# Minibinder variants against a DUF2808 domain-containing protein

The target is a DUF2808 domain-containing protein from Synechococcales.

Target sequence: MAAWRASSAAACTALGLLLGAAADGIRPEPAAALELRGQTYFTNPPWKVDFTNYYWYVNQAQGEYYFTVTLAENAGAGLGGLVITQIRGVDRNFSLAPQRAHAFIGRPRREGAAVPVEATFDQATRTLRAVFPEPPQPGQEVTLALRPPLNPTWADTYVFAVQALPAGPNPVPAPLGVARLEIMSRFW

Starting binder: SFDEIIEELKKKYPKQYKKFEEELEKNPDLKKFWEFIKKKANEETFLQPGYRKQGQIWLENYLKRNQ

The predicted pose of the binder on its target:
Amino acid sequence: MAAWRASSAAACTALGLLLGAAADGIRPEPAAALELRGQTYFTNPPWKVDFTNYYWYVNQAQGEYYFTVTLAENAGAGLGGLVITQIRGVDRNFSLAPQRAHAFIGRPRREGAAVPVEATFDQATRTLRAVFPEPPQPGQEVTLALRPPLNPTWADTYVFAVQALPAGPNPVPAPLGVARLEIMSRFW
Amino acid sequence: SFDEIIEELKKKYPKQYKKFEEELEKNPDLKKFWEFIKKKANEETFLQPGYRKQGQIWLENYLKRNQ
């Protein structure tokens, strides 16, 4: 029915236009309109992240960091992205190499279909933001893989806070938990 | 308030919430993550809505599972 399409389109369009008009030099009601019409959230959000890494020694070049999220059949939205922030670890300079990120349906070492991903990294906040232009759908298991050029220089437990973004405008993040990357020294 | 949401969940899942509190004491990363969730829920504004609801869902799922 054309009614459902008009409602969806009007909500997205009205959100931008309504808030633009209200933002005439006063901190206006733009987010009020966003909250009422443009807010996207999971109705049954993912609530955990599974983390696995391989090649866990300092300065190792083969590091692979895998973040797996399972969307329930009734999640209510596709997976629009993941936000990964380093909240612990003595080395705050190692590259997460967003340009080398890839994603797939499935789990580490059992990769299914590739999932397009566009990632950026903010060094100031140590935050990687991965966006899925073709969002995985409810019922799917999705893995984001990061491949740093080198593991951290210093042995430590590196901890990342992980949030899932629903696919849609003005997403409300769903917290997933932490990922713990254990990086070890070698002794000979 | 988010504190009221937490109190309702504590009443609904009392043994599980006590276990959660014990885990927070021995797991500083979980504690830091939980403080982040509470901070977002308490700072929720008309401009950035939904954080209280998402925090509620996360805690309830955590309590319903054996961690």

Every structure and every effect on binding described here comes from computation, not measurement.

## Helix 4 and the loop before it

The first variant changes Q to M at position 54 of the starting binder, our initial reference, and is predicted to impair binding severely. Q54, in helix 4, only grazes the target around Y41, P45 and the stretch from V172 to P175. Methionine trades its polar amide for a nonpolar thioether, which might seem to suit these neighbors. Yet the model cannot place the variant with confidence, so the cause is unclear.

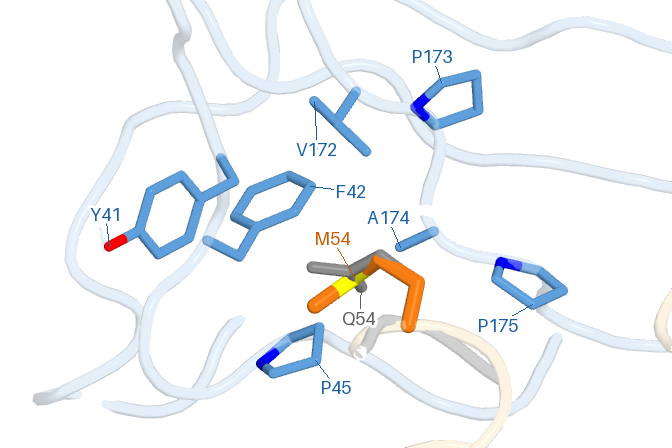
Q to M at position 54, laid onto the reference pose near target Y41, P45 and V172 to P175, with the old side chain in gray, the new one in orange and target residues in blue. The close-ups each come from a single predicted structure, whose polar contacts are dashed; the discussion ignores those that don't recur across predictions.

Changing F to M at loop position 46 leaves predicted binding about the same. The binder's F46 rests against target E35, whereas M46 has no consistent partner. The pose shifts: binder F36 gains packing on target T85 and I87, while binder K32 loses its hydrogen bond to the I87 backbone. The gains and losses may cancel, and the reference stays.

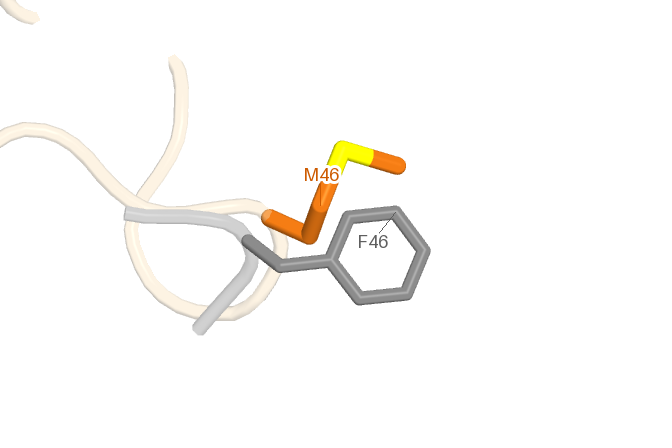
F to M at position 46, with the old binder laid onto the new pose and no target residue near enough to draw.

A variant combining Q to F at position 54 with N to L at position 61 is less likely to bind, by the model. In the reference, Q54 makes only glancing contact and N61 lies against target W47. Both replacements put hydrophobic side chains in place of amides, and no reliable pose emerges. Neither change can be blamed separately, and both are dropped.

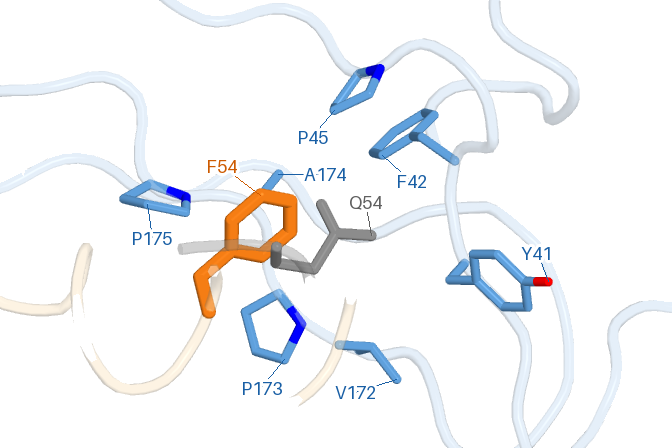
Q to F at position 54, with target Y41, F42, P45 and V172 to P175.

Y to E at position 51 is predicted to improve binding. Tyrosine and glutamate both pack against target P173, but the binder settles differently. Its F46 gains a backbone hydrogen bond to target Q39 and packing on N170, and its L47 reaches Q39. Binder P49 leaves Q39, and N61 leaves target W47. The benefit may lie in this reseating of the loop, since the glutamate itself finds no new partner. This variant becomes the reference.

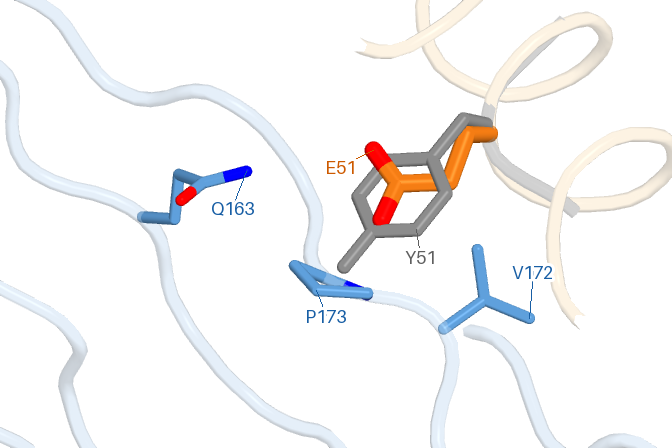
Y to E at position 51, with the old binder laid onto the new pose beside target Q163, V172 and P173.

With K to N at position 53, the model finds binding far less likely. The binder's K53 lies against target Y41, and a lysine's long chain suits the face of an aromatic ring. Asparagine may be too short to do the same, though the variant's pose is too uncertain to confirm this. K53 is retained.

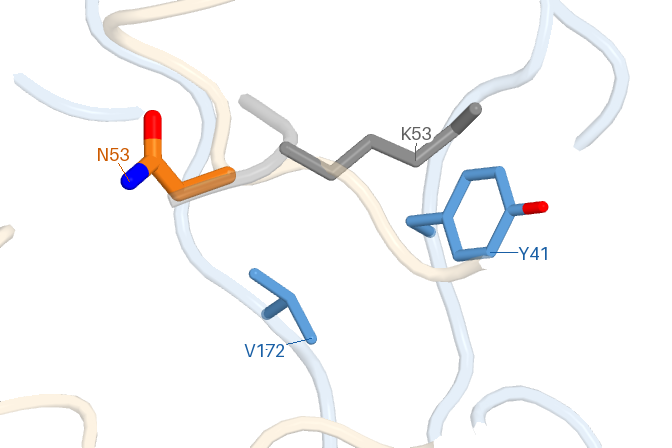
K to N at position 53, laid onto the reference pose near target Y41 and V172.

F to Y at position 46 makes no appreciable difference to predicted binding. Either residue packs against target Q39 and N170 and makes the same backbone hydrogen bond to Q39. That bond does not use the side chain, and the added hydroxyl appears to contribute nothing. The reference keeps phenylalanine.

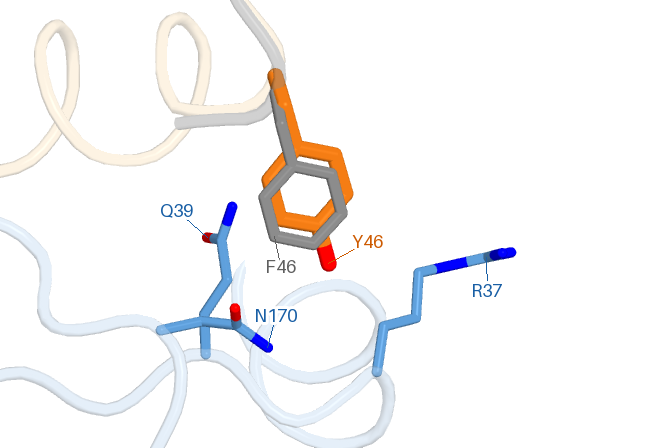
F to Y at position 46, with target R37, Q39 and N170.

Next door, L to Y at position 47 is predicted to impair binding sharply. The binder's L47 packs against target Q39, while the tyrosine variant has no dependable pose. A larger, more rigid side chain may not fit where the loop meets the target, but no modelled contact establishes that. Leucine stays.

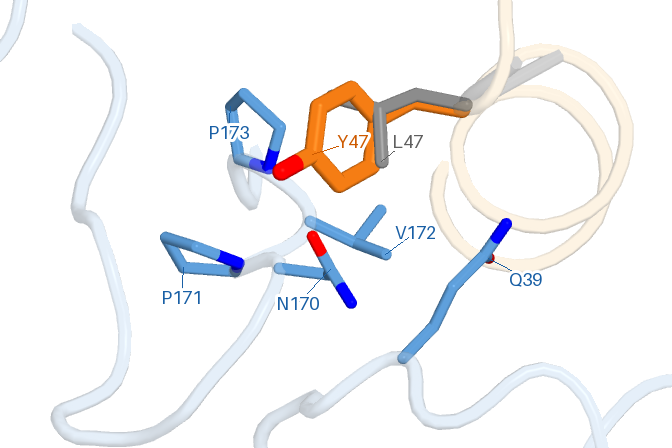
L to Y at position 47, laid onto the reference pose near target Q39 and N170 to P173.

The variant with I to K at position 57 is more likely to bind, by the model. Both side chains pack against target P45, and although the pose moves, the contacts offer no clear explanation. One possibility is that lysine preserves packing through its methylene groups while offering a charged tip to water. K57 joins E51 in the reference.

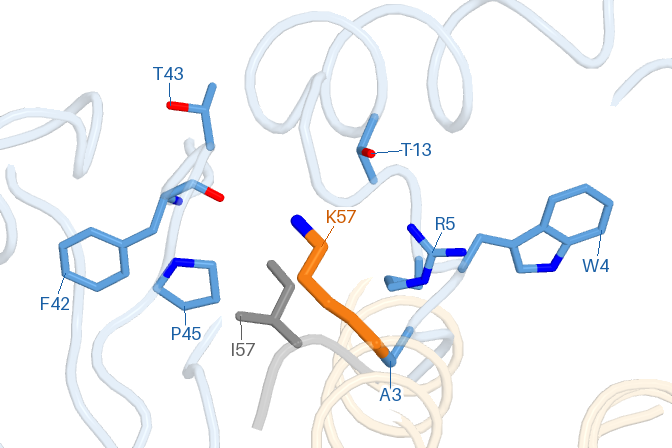
I to K at position 57, with nearby target residues including F42, T43 and P45.

R to K at position 65 is predicted to impair binding greatly. Both residues, near the end of helix 4, touch target W47, and both are positive, but the pose shifts with lysine. Arginine's flat guanidinium group can stack on a tryptophan ring in a way that lysine's amine cannot, which may account for the loss. The reference is unchanged.

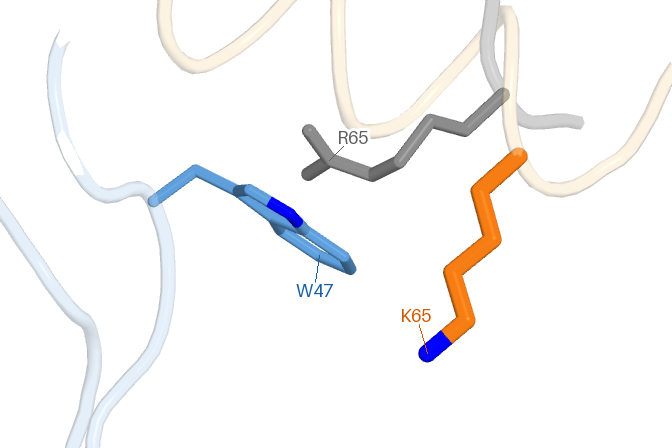
R to K at position 65, with target W47.

## Helix 3 and the target's arginines

Changing K to D at position 32 is predicted to improve binding substantially. The binder's K32 packs against target I87, bringing a positive charge close to target R88. D32 instead forms a salt bridge with R88, and the pose adjusts at the cost of binder D29's packing on target V159. Replacing a likely repulsion with an attraction is a plausible source of the gain. The change is carried into the reference.

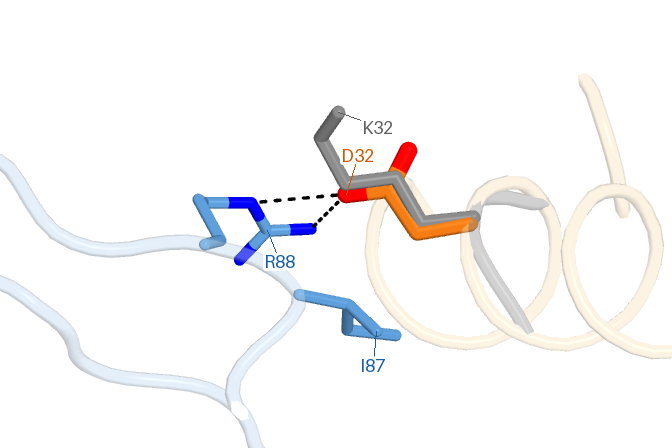
K to D at position 32, with target I87 and R88.

Together, D to N at position 29 and P to L at position 49 make the binder much less likely to bind, by the model. D29 forms salt bridges with target R88 and R180, whereas the neutral N29 merely rests against V178 and R180. Neither proline nor leucine at 49 holds a lasting target contact. The lost charge is the more visible explanation, but removing a proline could also alter the start of helix 4, and the variant does not separate the two. Neither change is kept.

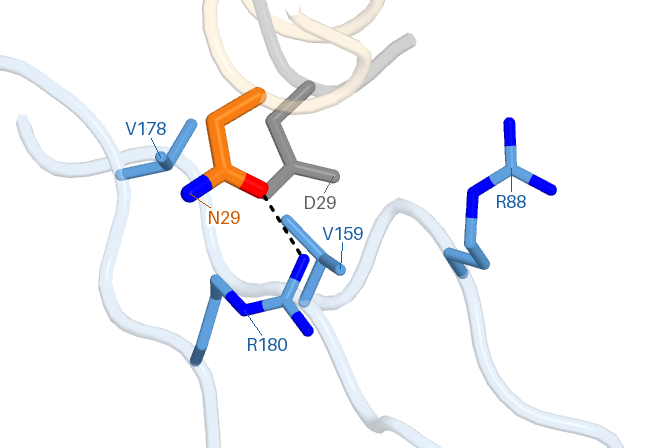
D to N at position 29, with target R88, V159, V178 and R180.

## Both helices around target P175

Q to M at position 54, now made in a reference carrying E51, K57 and D32, is predicted to impair binding severely. Here Q54 packs against target Y41 and A174, and M54 moves over to P173 and P175. As the pose shifts, the binder loses the salt bridge from D29 to R88, the packing of F33 on L176, and that of F46 on N170. Methionine suits a proline surface chemically, but in this setting it seems to cost more elsewhere than it gains. The reference stands.

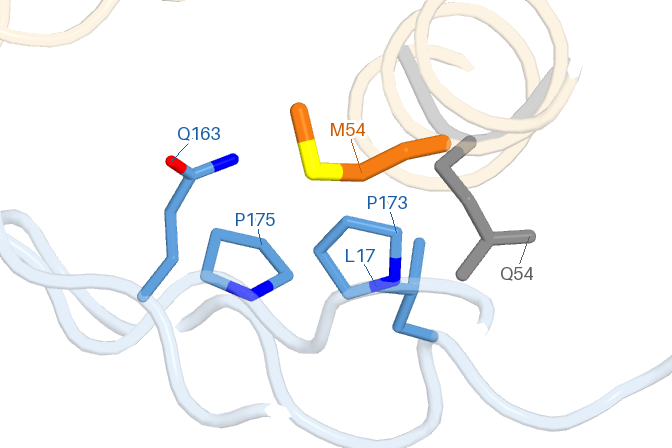
Q to M at position 54, with the old binder laid onto the new pose beside target L17, Q163, P173 and P175.

Pairing F to M at position 33 with Q to M at position 54 is predicted to improve binding. M33 keeps the phenylalanine's contacts with target A161, P175, G177 and V178, though not L176. M54 again exchanges Y41 and A174 for P173 and P175. In the shifted pose, helix 3 engages target R180 more fully, through a backbone hydrogen bond from P28 and a salt bridge from D32, and D29 packs on V178. The binder gives up the bridge from D29 to R88, along with the contacts of F46 with N170 and K53 with Y41.

This variant differs from the previous one only at position 33, so M33 is what turns the result around when M54 is present. Both residues touch target P175, and a flexible methionine may share that surface with M54 more easily than a rigid ring does. M33 is not tested alone, so the contribution of M54 remains unknown. Both changes enter the reference.

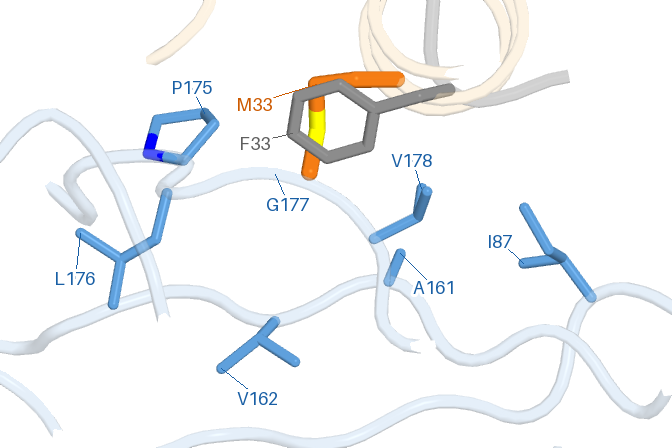
F to M at position 33, with target I87, A161, V162 and P175 to V178.

By the model, E to R at position 51 makes binding less likely. E51 packs against target P173, while R51 only brushes V172. The binder shifts, gaining contacts from P49 to target Q39 and from K53 and M54 to Y41. It loses those from M33 to A161, F36 to T85 and K53 to V172. Since glutamate also outperforms tyrosine, this position may favor a smaller or acidic side chain, although no salt bridge accounts for it. Glutamate remains.

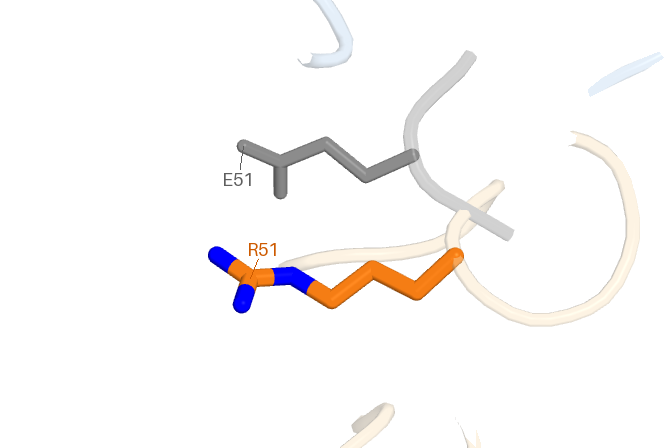
E to R at position 51, with the old binder laid onto the new pose and no target residue near enough to draw.

I to L at position 37 is predicted to impair binding. Both isomers pack against target P175 from helix 3. With leucine, binder M54 gains contact with target Q163, but K53 and K57 both lose V172. The different branching may nudge helix 4 away from that part of the target, so the change is not adopted.

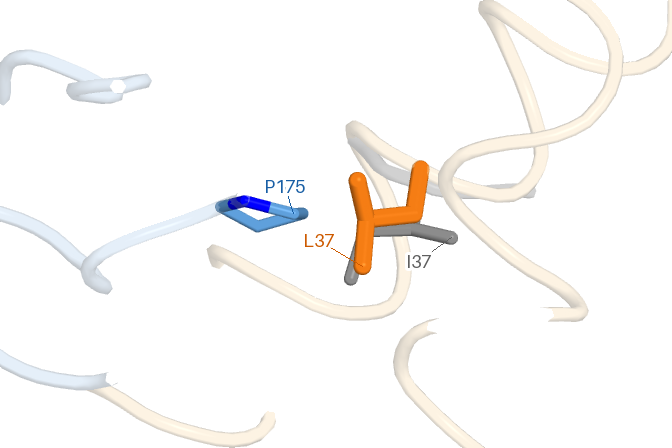
I to L at position 37, with target P175.

## The whole interface

The best design overall carries K to D at position 32, F to M at 33, Y to E at 51, Q to M at 54 and I to K at 57. By the model it is far more likely to bind than the starting binder, and its interface is predicted with confidence.

Final binder: SFDEIIEELKKKYPKQYKKFEEELEKNPDLKDMWEFIKKKANEETFLQPGERKMGQKWLENYLKRNQ

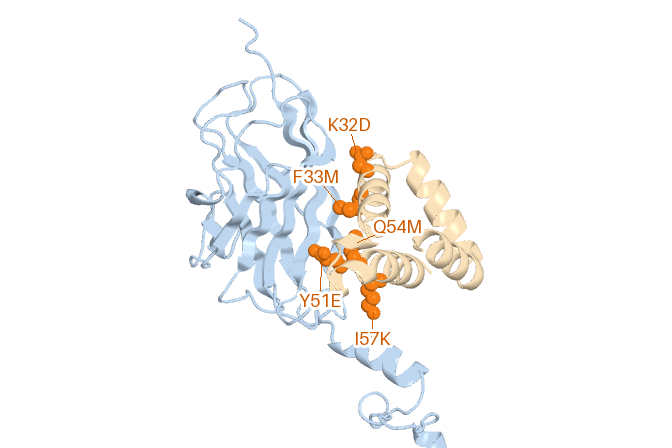
The final complex, with the target in pale blue, the binder in pale orange and the side chains that differ from the start as orange spheres.

The predictions favor an acidic patch on helix 3 facing the target's arginines. Binder D32 pairs with R88 and R180, while D29 and the backbone of P28 also hold R180. Beside this patch they favor a hydrophobic core. Binder M33 covers target A161, P175, G177 and V178, F36 lies across T85, I87, A161 and Q163, and I37, M54 and W58 converge on P175. Methionine at 54 is favored only in the company of methionine at 33.

Along helix 4, the model prefers glutamate at 51 against target P173 and long lysine side chains at 53 and 57, which both meet V172, with K57 also on Y41. Target W47 is surrounded by binder W58, N61, Y62 and R65, and arginine is strongly preferred to lysine at 65. Loop position 46 is tolerant, accepting methionine or tyrosine with little predicted effect.

The predictions argue against a positive charge at 32, tyrosine at 47, tyrosine or arginine at 51, and asparagine at 53. They also caution against neutralizing D29, though that is tested only alongside a second change. Even conservative swaps can cost predicted binding at packed positions, as leucine at 37 and lysine at 65 show.